User: The target is a DUF2442 domain-containing protein from a Parachlamydiaceae bacterium: MSSFRHRPLAKKVEFNEECMSVEFLDGRKIIVPLVYFPRLFQANERERADYVISGGGVGLHWESLDEDISVENLLLGFMDTDGHFSQSA

The starting nanobody, numbered sequentially along the chain: DVQLVESGGGLVNPGGSLRLSCAASGRTVSSLLNGWFRQAPGKEREFVVAIKAPIIIEDAVSLEGRFTISRDNAKNTVYLQINSLRPEDTAVYYCASAPNYDLGYADRADAWDYWGQGTLVTVSS

A model of the two together, with the target as the first chain:
């Protein structure tokens, strides 16, 4: 039986020049352009890689960039009028 | 109040490529969650990929990066580019749309309100 209500949880994050990819424990992947995350877009490779996964996969945190991303907000597609995703939980 | 018509299916050799189209009417594709499912003979319909621009969610394990969703707002059309085709990709491909924005449920067929009639892709073996 397919999982009916399981919320995907982040397993790892990868980057290329244009996009961030968040891989989930269930094997799905979300892909989002970096331009919507200006601090990550401007960060170098080391800064982008220096993240922690919080809450067992519900959040992503970059301490050196003061950046927090909610997996729920990514899945709901919330963006403000300037094209930025909501950062608060 | 949304109608979807798929096209572009056909017979292709292994390793080939194919682009499927999903022409929408009734609402603009930019206001909807758009996605693709497929159903191989004797199997249940399975999720392939969805877009609520600029965000894409895909079944990364089974697709291995070979499937790319895109859209053309001027033509009100959603596309599925399929590369490096394999015999196991043989299926009827369905486009779907929904006003619901929760990408976490995109892999569930019951989360989608509107469906096309399907287009057959056959990869020779």
């Amino acid at each position: 039986m397919s999982s009916f209500r399981h919320r995907p949880l982040a397993k790892k994050v990868e980057f290329n020049e244009e996009c961030m990819s968040v891989e989930f424990l269930d094997g799905r992947k979300i892909i989002v352009p970096l331009v919507y995350f200006p601090r990550l877009f401007q960060a170098n490779e080391r800064e982008r890689a220096d993240y922690v996964i919080s809450g067992g996969g519900v959040g992503l945190h970059w301490e050196s960039l003061d950046e927090d991303i909610s997996v729920e907000n990514l899945l709901l597609g919330f963006m403000d009028t300037d094209g930025h995703f909501s950062q608060s939980a | 109040d949304v109608q979807l018509v798929e096209s572009g299916g056909g017979l292709v050799n292994p390793g080939g490529s194919l682009r499927l189209s999903c022409a929408a009417s009734g609402r603009t594709v930019s206001s909807l969650l758009n996605g693709w499912f497929r159903q191989a003979p004797g199997k249940e319909r399975e999720f392939v990929v969805a877009i609520k621009a600029p965000i894409i969610i895909e079944d990364a394990v089974s697709l291995e990066g070979r499937f790319t969703i895109s859209r053309d707002n001027a033509k009100n059309t959603v596309y599925l580019q399929i590369n490096s085709l394999r015999p196991e990709d043989t299926a009827v491909y369905y486009c779907a749309s929904a006003p619901n924005y929760d990408l976490g449920y995109a892999d569930r067929a019951d989360a989608w309100d509107y469906w096309g009639q399907g287009t057959l892709v056959t990869v020779s073996s």

All structures and binding outcomes here come from computation, not measurement.

Rank D102S against the starting sequence: which binds more strongly?

Advisor: The starting sequence is predicted to bind far more strongly and remains the parent. Binder D102 in CDR3 rests against target L76. The mutant cannot be placed reliably, so contacts don't explain the loss.

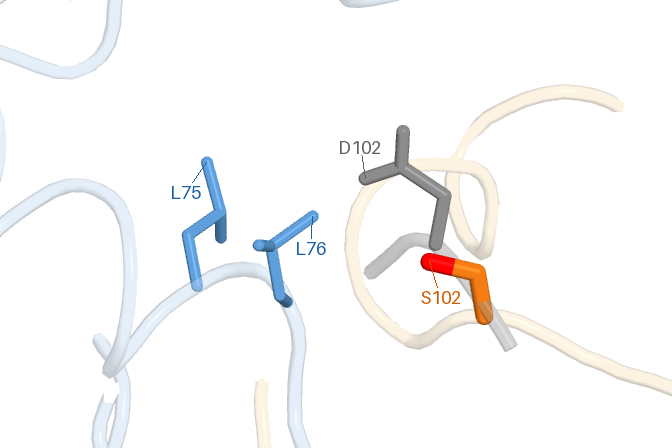
D102S near target L75 and L76, with the old side chain gray, the new one orange and target residues blue. Here and below, any dashes link polar atoms that lie close in one sampled model; a bond that most other predictions lack is treated as absent in the text.

User: What does L103F+D110P do to affinity?

Advisor: It lowers predicted affinity. In CDR3, L103 touches target L75 and shares a backbone hydrogen bond with it, while binder D110 has no steady partner. The mutant's placement is uncertain, and neither swap can be blamed alone.

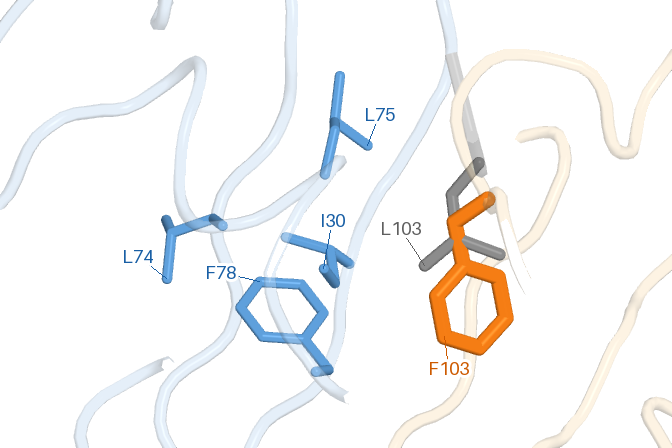
L103F beside target I30, L74, L75 and F78.

User: Following I55V+G104L+Y105S, how does binding compare with the parent sequence?

Advisor: It is predicted to be worse. V55 in CDR2 keeps target I30 and V32 but trades F85 for M79. In CDR3, L104 exchanges glycine's hydrogen bond to target R28 for packing against P8 and L75, and S105 loses target R5. Binder I57 and D102 also lose contacts, so several losses may outweigh the new packing.

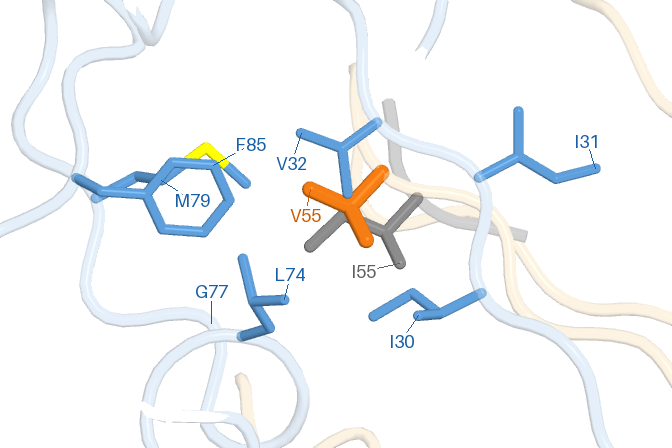
I55V among target I30, V32, M79 and F85.

User: Does I55Y+L103P+D107E enhance binding?

Advisor: No, predicted binding falls sharply. The parent's I55 and L103 cover hydrophobic target residues, and its D107 forms a salt bridge with target R28. Proline might distort CDR3, but without a dependable mutant structure that is conjecture.

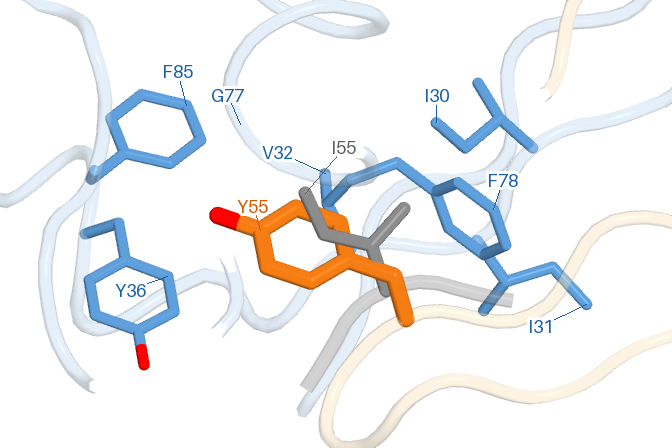
I55Y among target I30, V32, Y36 and F85.

User: True or false: K52S strengthens binding.

Advisor: False; predicted binding weakens. K52 in CDR2 has no consistent target contact and the mutant's position is unresolved, leaving the drop unexplained.

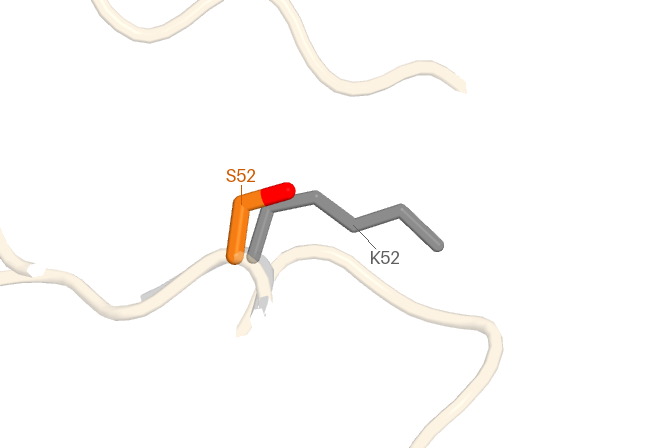
K52S, with no target residue close enough to draw.

User: Which binds more strongly, L103F+G104A+R108E or the parent sequence?

Advisor: Neither; their predictions look equivalent, so the parent stays. F103 keeps leucine's hold on target L75, A104 adds packing against target P8, and E108 replaces a like-charge encounter with a salt bridge to target R5. These attractive-looking contacts bring no net gain.

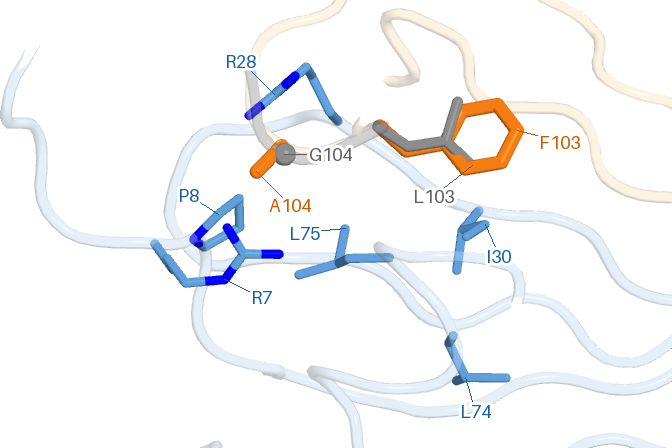
L103F+G104A near target P8, R28, I30 and L75.

User: What does I57L+D102S+G104L do to affinity?

Advisor: It raises predicted affinity, and this mutant becomes the parent sequence. CDR2 position 57 moves from target R28 to the hydrophobic I30 and L75. L104 gives up glycine's bond to target R28 and packs against P8, L75 and L76, while S102 still touches target L76. The leucines plausibly cover one nonpolar patch together. Both D102S and G104L appear in earlier losing mutants, so context seems to matter.

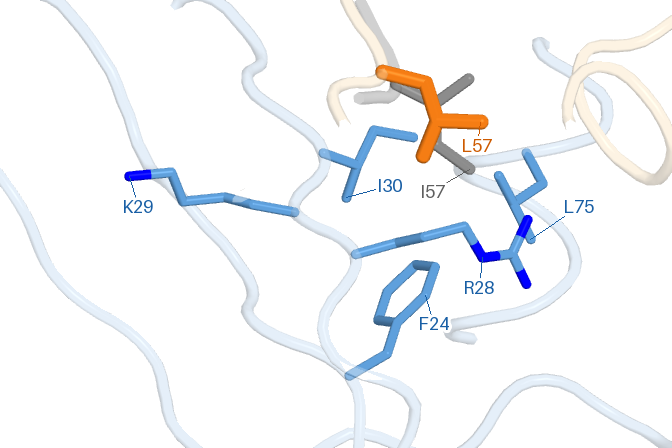
I57L beside target F24, R28, I30 and L75.

User: Following E58Y, how does the binder compare?

Advisor: It is predicted to bind better, and the swap joins the parent sequence. Y58 in CDR2 keeps the backbone bond to target K29 and the packing against I31. Binder E64 takes over packing against that lysine and adds a salt bridge, though binder I56 and A60 each lose a contact. The ring may suit this strand's surface while freeing the lysine for E64.

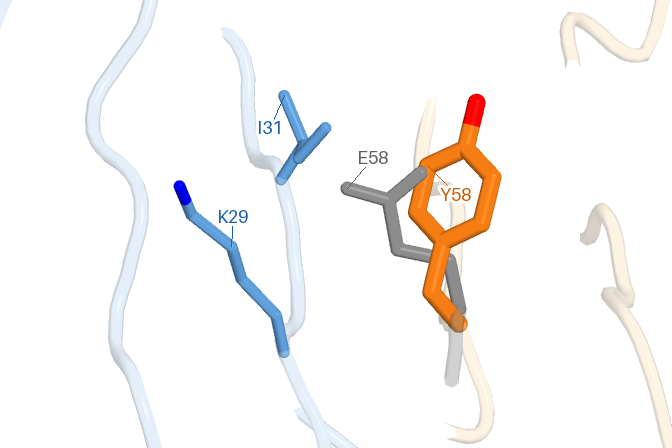
E58Y beside target K29 and I31.

User: Does K52S+D107F+R108L enhance binding?

Advisor: No, it greatly reduces predicted binding. In CDR3, F107 touches target H6 instead of pairing with R28, while S52 and L108 shed only faint contacts. The lost salt bridge may contribute, but its effect isn't isolated.

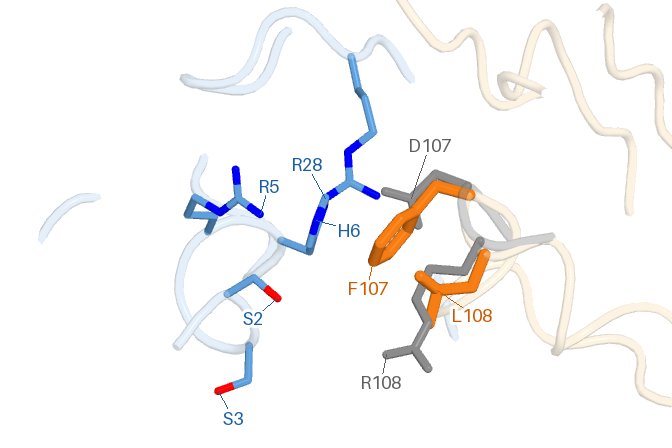
D107F+R108L near target S3, R5, H6 and R28.

User: True or false: A53G+Y101G strengthens binding.

Advisor: True, predicted binding improves, and both swaps carry forward. A53 in CDR2 has no steady contact, Y101 in CDR3 only grazes target L76, and neither glycine engages the target. However, binder L104 picks up target P8 and E72, and binder Y105 reaches target R5. Removing side chains may let the loops settle more closely.

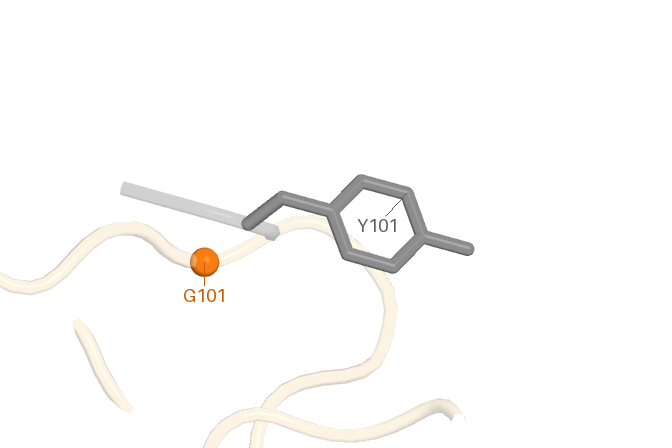
Y101G, with the old binder laid onto the new pose and no target residue near enough to draw.

User: Rank Y58R+Y105V against the parent sequence.

Advisor: The parent is predicted to bind far more strongly. R58 preserves tyrosine's contacts with target K29 and I31, but V105 loses target R5. Binder L57 also leaves target L75, and binder V61 leaves target E23 and G27. A positive charge beside the target's lysine may be unfavorable, although either swap could be responsible.

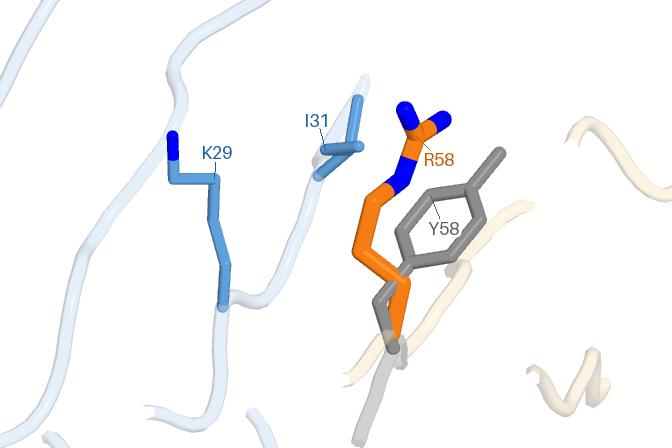
Y58R beside target K29 and I31.

User: What does K52S do to the current parent's affinity?

Advisor: Nothing meaningful in the prediction, and it isn't kept. Neither side chain holds the target, though CDR3 loses contact with target P8 and R5. Its cost in the starting sequence apparently depends on the surrounding residues.

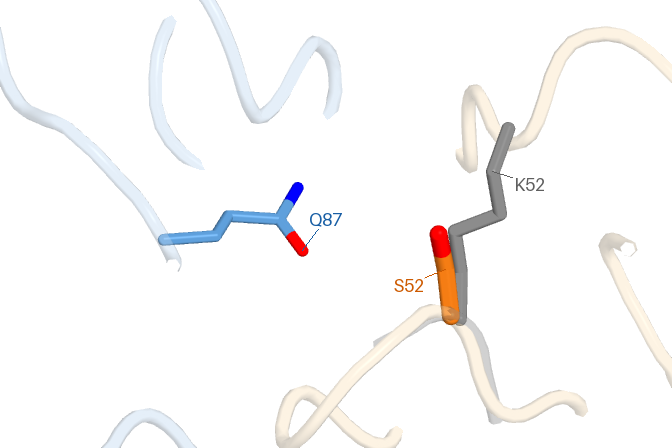
K52S near target Q87.

User: Following L33T+P54G, how does binding compare?

Advisor: It is predicted to be comparable, so the parent stays. CDR1 position 33 has no steady target contact either way. In CDR2, proline's packing against target P33, Y36 and M79 gives way to a hydrogen bond from glycine's backbone to Y36. Binder I55 also reaches that tyrosine, perhaps compensating.

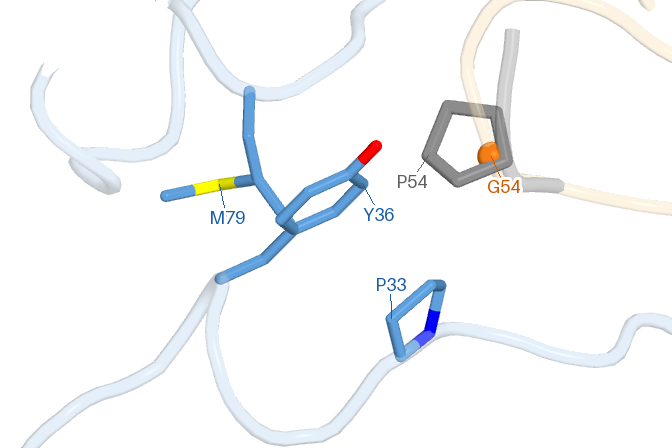
P54G beside target P33, Y36 and M79.

User: Does L57I+Y58D+S102G enhance binding?

Advisor: No, modelled binding is much weaker. I57 retreats from target I30 and L75 to R28, D58 keeps its backbone bond but loses target I31, and G102 drops faint contacts. Framework V61 and E64 lose packing too. Reduced hydrophobic coverage is a likely cause.

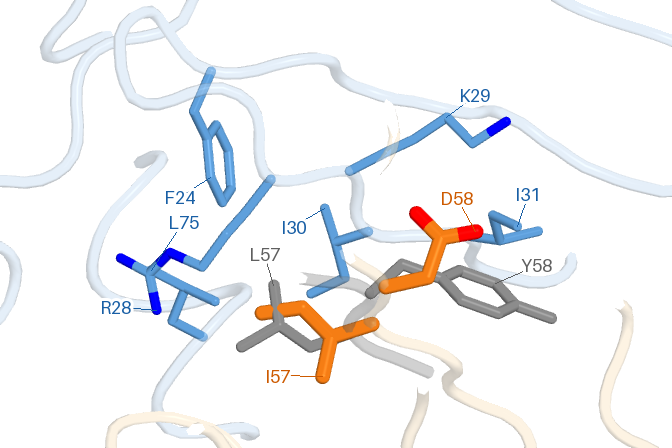
L57I+Y58D near target R28, K29, I30, I31 and L75.

User: True or false: K52S+R108L strengthens binding.

Advisor: False; predicted binding is essentially unchanged, and neither swap is kept. S52 still has no steady partner. L108 removes the positive charge near target R5 but only brushes S3 and F4. This casts suspicion on D107F in the earlier K52S+D107F+R108L mutant, although the parent differs.

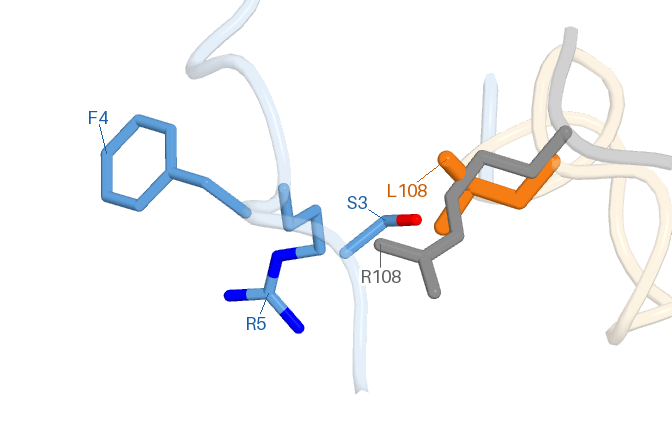
R108L near target S3, F4 and R5.

User: Which binds more strongly, L57N+D59E+L104F or the parent sequence?

Advisor: The parent, by a wide predicted margin. N57 keeps target I30 but loses L75, and binder I55 loses target I30. F104 retains leucine's contacts and adds a backbone bond to target R28, while CDR2 position 59 goes from faint contacts to a salt bridge with target R5. Polar asparagine in a hydrophobic patch may outweigh those additions.

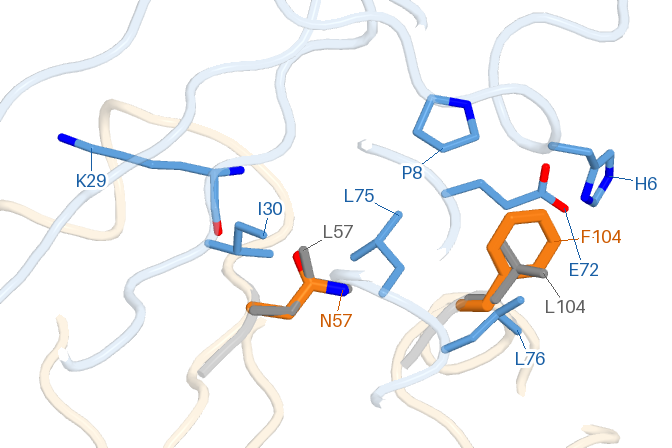
L57N+L104F near target P8, I30, E72, L75 and L76.

User: What does I55A+D59T+D107W do to affinity?

Advisor: It lowers computed affinity. A55 only skims target I30 and V32 and loses F85, suggesting alanine is too small here. T59 stays peripheral, W107 trades a slight touch of target R28 for packing against H6, and binder Y105 loses target R5. No single swap is isolated.

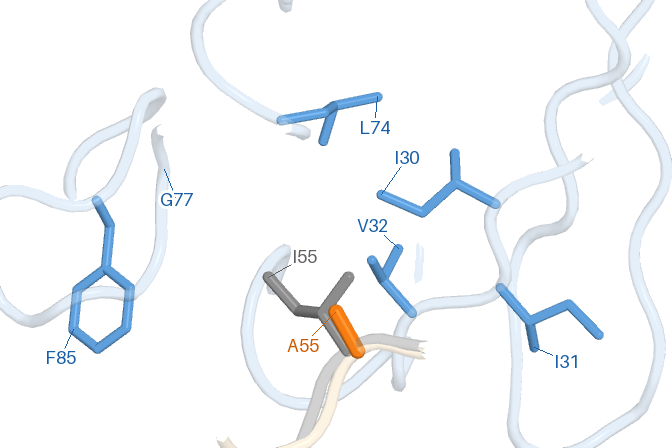
I55A among target I30, V32 and F85.

User: Following Y58Q+L103F+D107Y, how does the binder compare?

Advisor: It is expected to bind worse. Q58 keeps tyrosine's contacts, but binder V61 and E64 stop packing against target K29. F103 gains target I30 but loses its backbone bond to L75, and Y107 shifts to target H6. Binder L57 also loses target L75, so the cost may be spread across both loops.

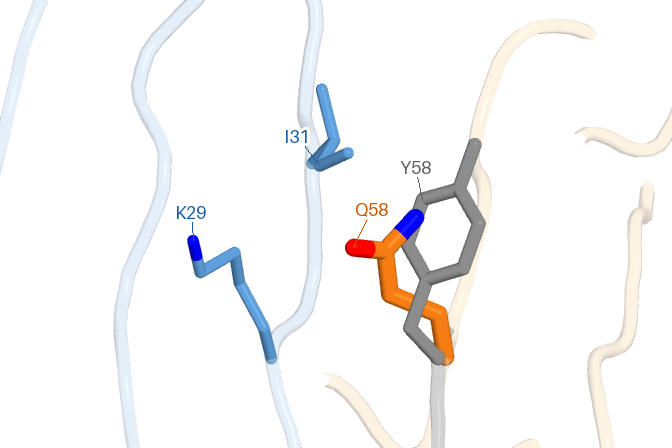
Y58Q beside target K29 and I31.

User: Does I55Y+Y58W+L104D enhance binding?

Advisor: No, it reduces predicted binding. Y55 leaves target I30 and F85 for a broader patch including F37, L74 and F78, hydrogen bonding to F78's backbone. W58 keeps tyrosine's contacts. D104 retains only packing against target L75, and a charge on this largely nonpolar surface may outweigh any gain.

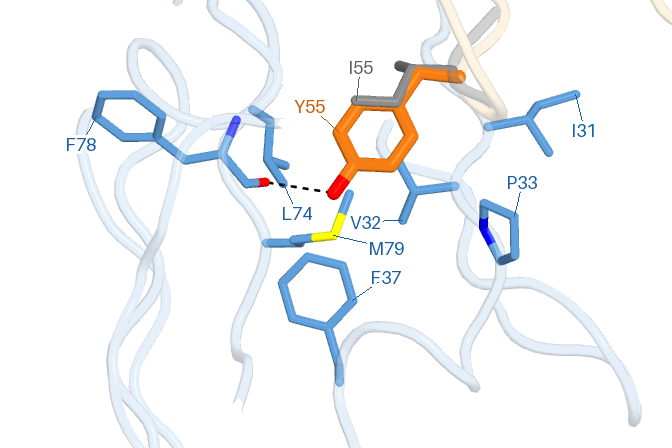
I55Y among target V32, P33, F37, L74 and F78.

User: Which design is best overall?

Advisor: The one carrying A53G+I57L+E58Y+Y101G+D102S+G104L, which has a confidently modelled interface and is predicted to bind far better than the start: DVQLVESGGGLVNPGGSLRLSCAASGRTVSSLLNGWFRQAPGKEREFVVAIKGPIILYDAVSLEGRFTISRDNAKNTVYLQINSLRPEDTAVYYCASAPNGSLLYADRADAWDYWGQGTLVTVSS

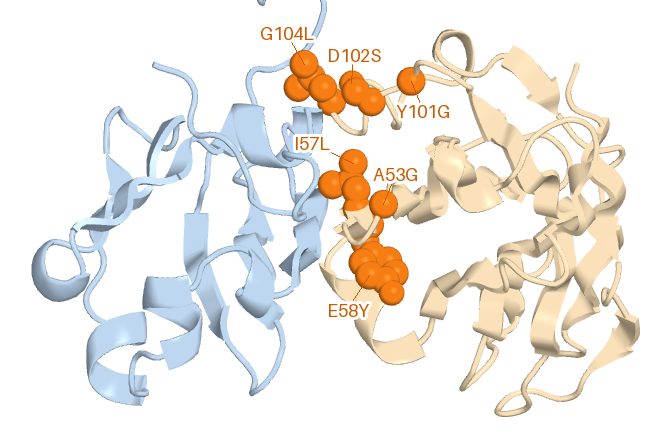
The final complex, with the target pale blue, the binder pale orange and side chains that differ from the start as orange spheres.

User: What does this target want from a binder?

Advisor: The predictions favor backbone pairing along a target strand, with binder I56, Y58 and V61 bonded to target I31, K29 and G27, respectively. Tyrosine at 58 is the only individually isolated gain, and it comes with a salt bridge from binder E64 to target K29.

They also favor well-fitted hydrophobic side chains: isoleucine at 55 against target I30, V32 and F85, and leucines at 57, 103 and 104 around the target's helical L75. Glycines at binder 53 and 101, taken together, appear to help indirectly.

The predictions argue against polar or charged replacements for binder L57 and L104, aspartate or arginine at 58, and smaller side chains at 55 or 105. They also disfavor proline at 103 and aromatics at 107. These warnings rest on combined swaps, so each is tentative. Extra salt bridges to target R5 bring no evident predicted benefit, which makes preserving the hydrophobic patch and backbone pairing the better bet.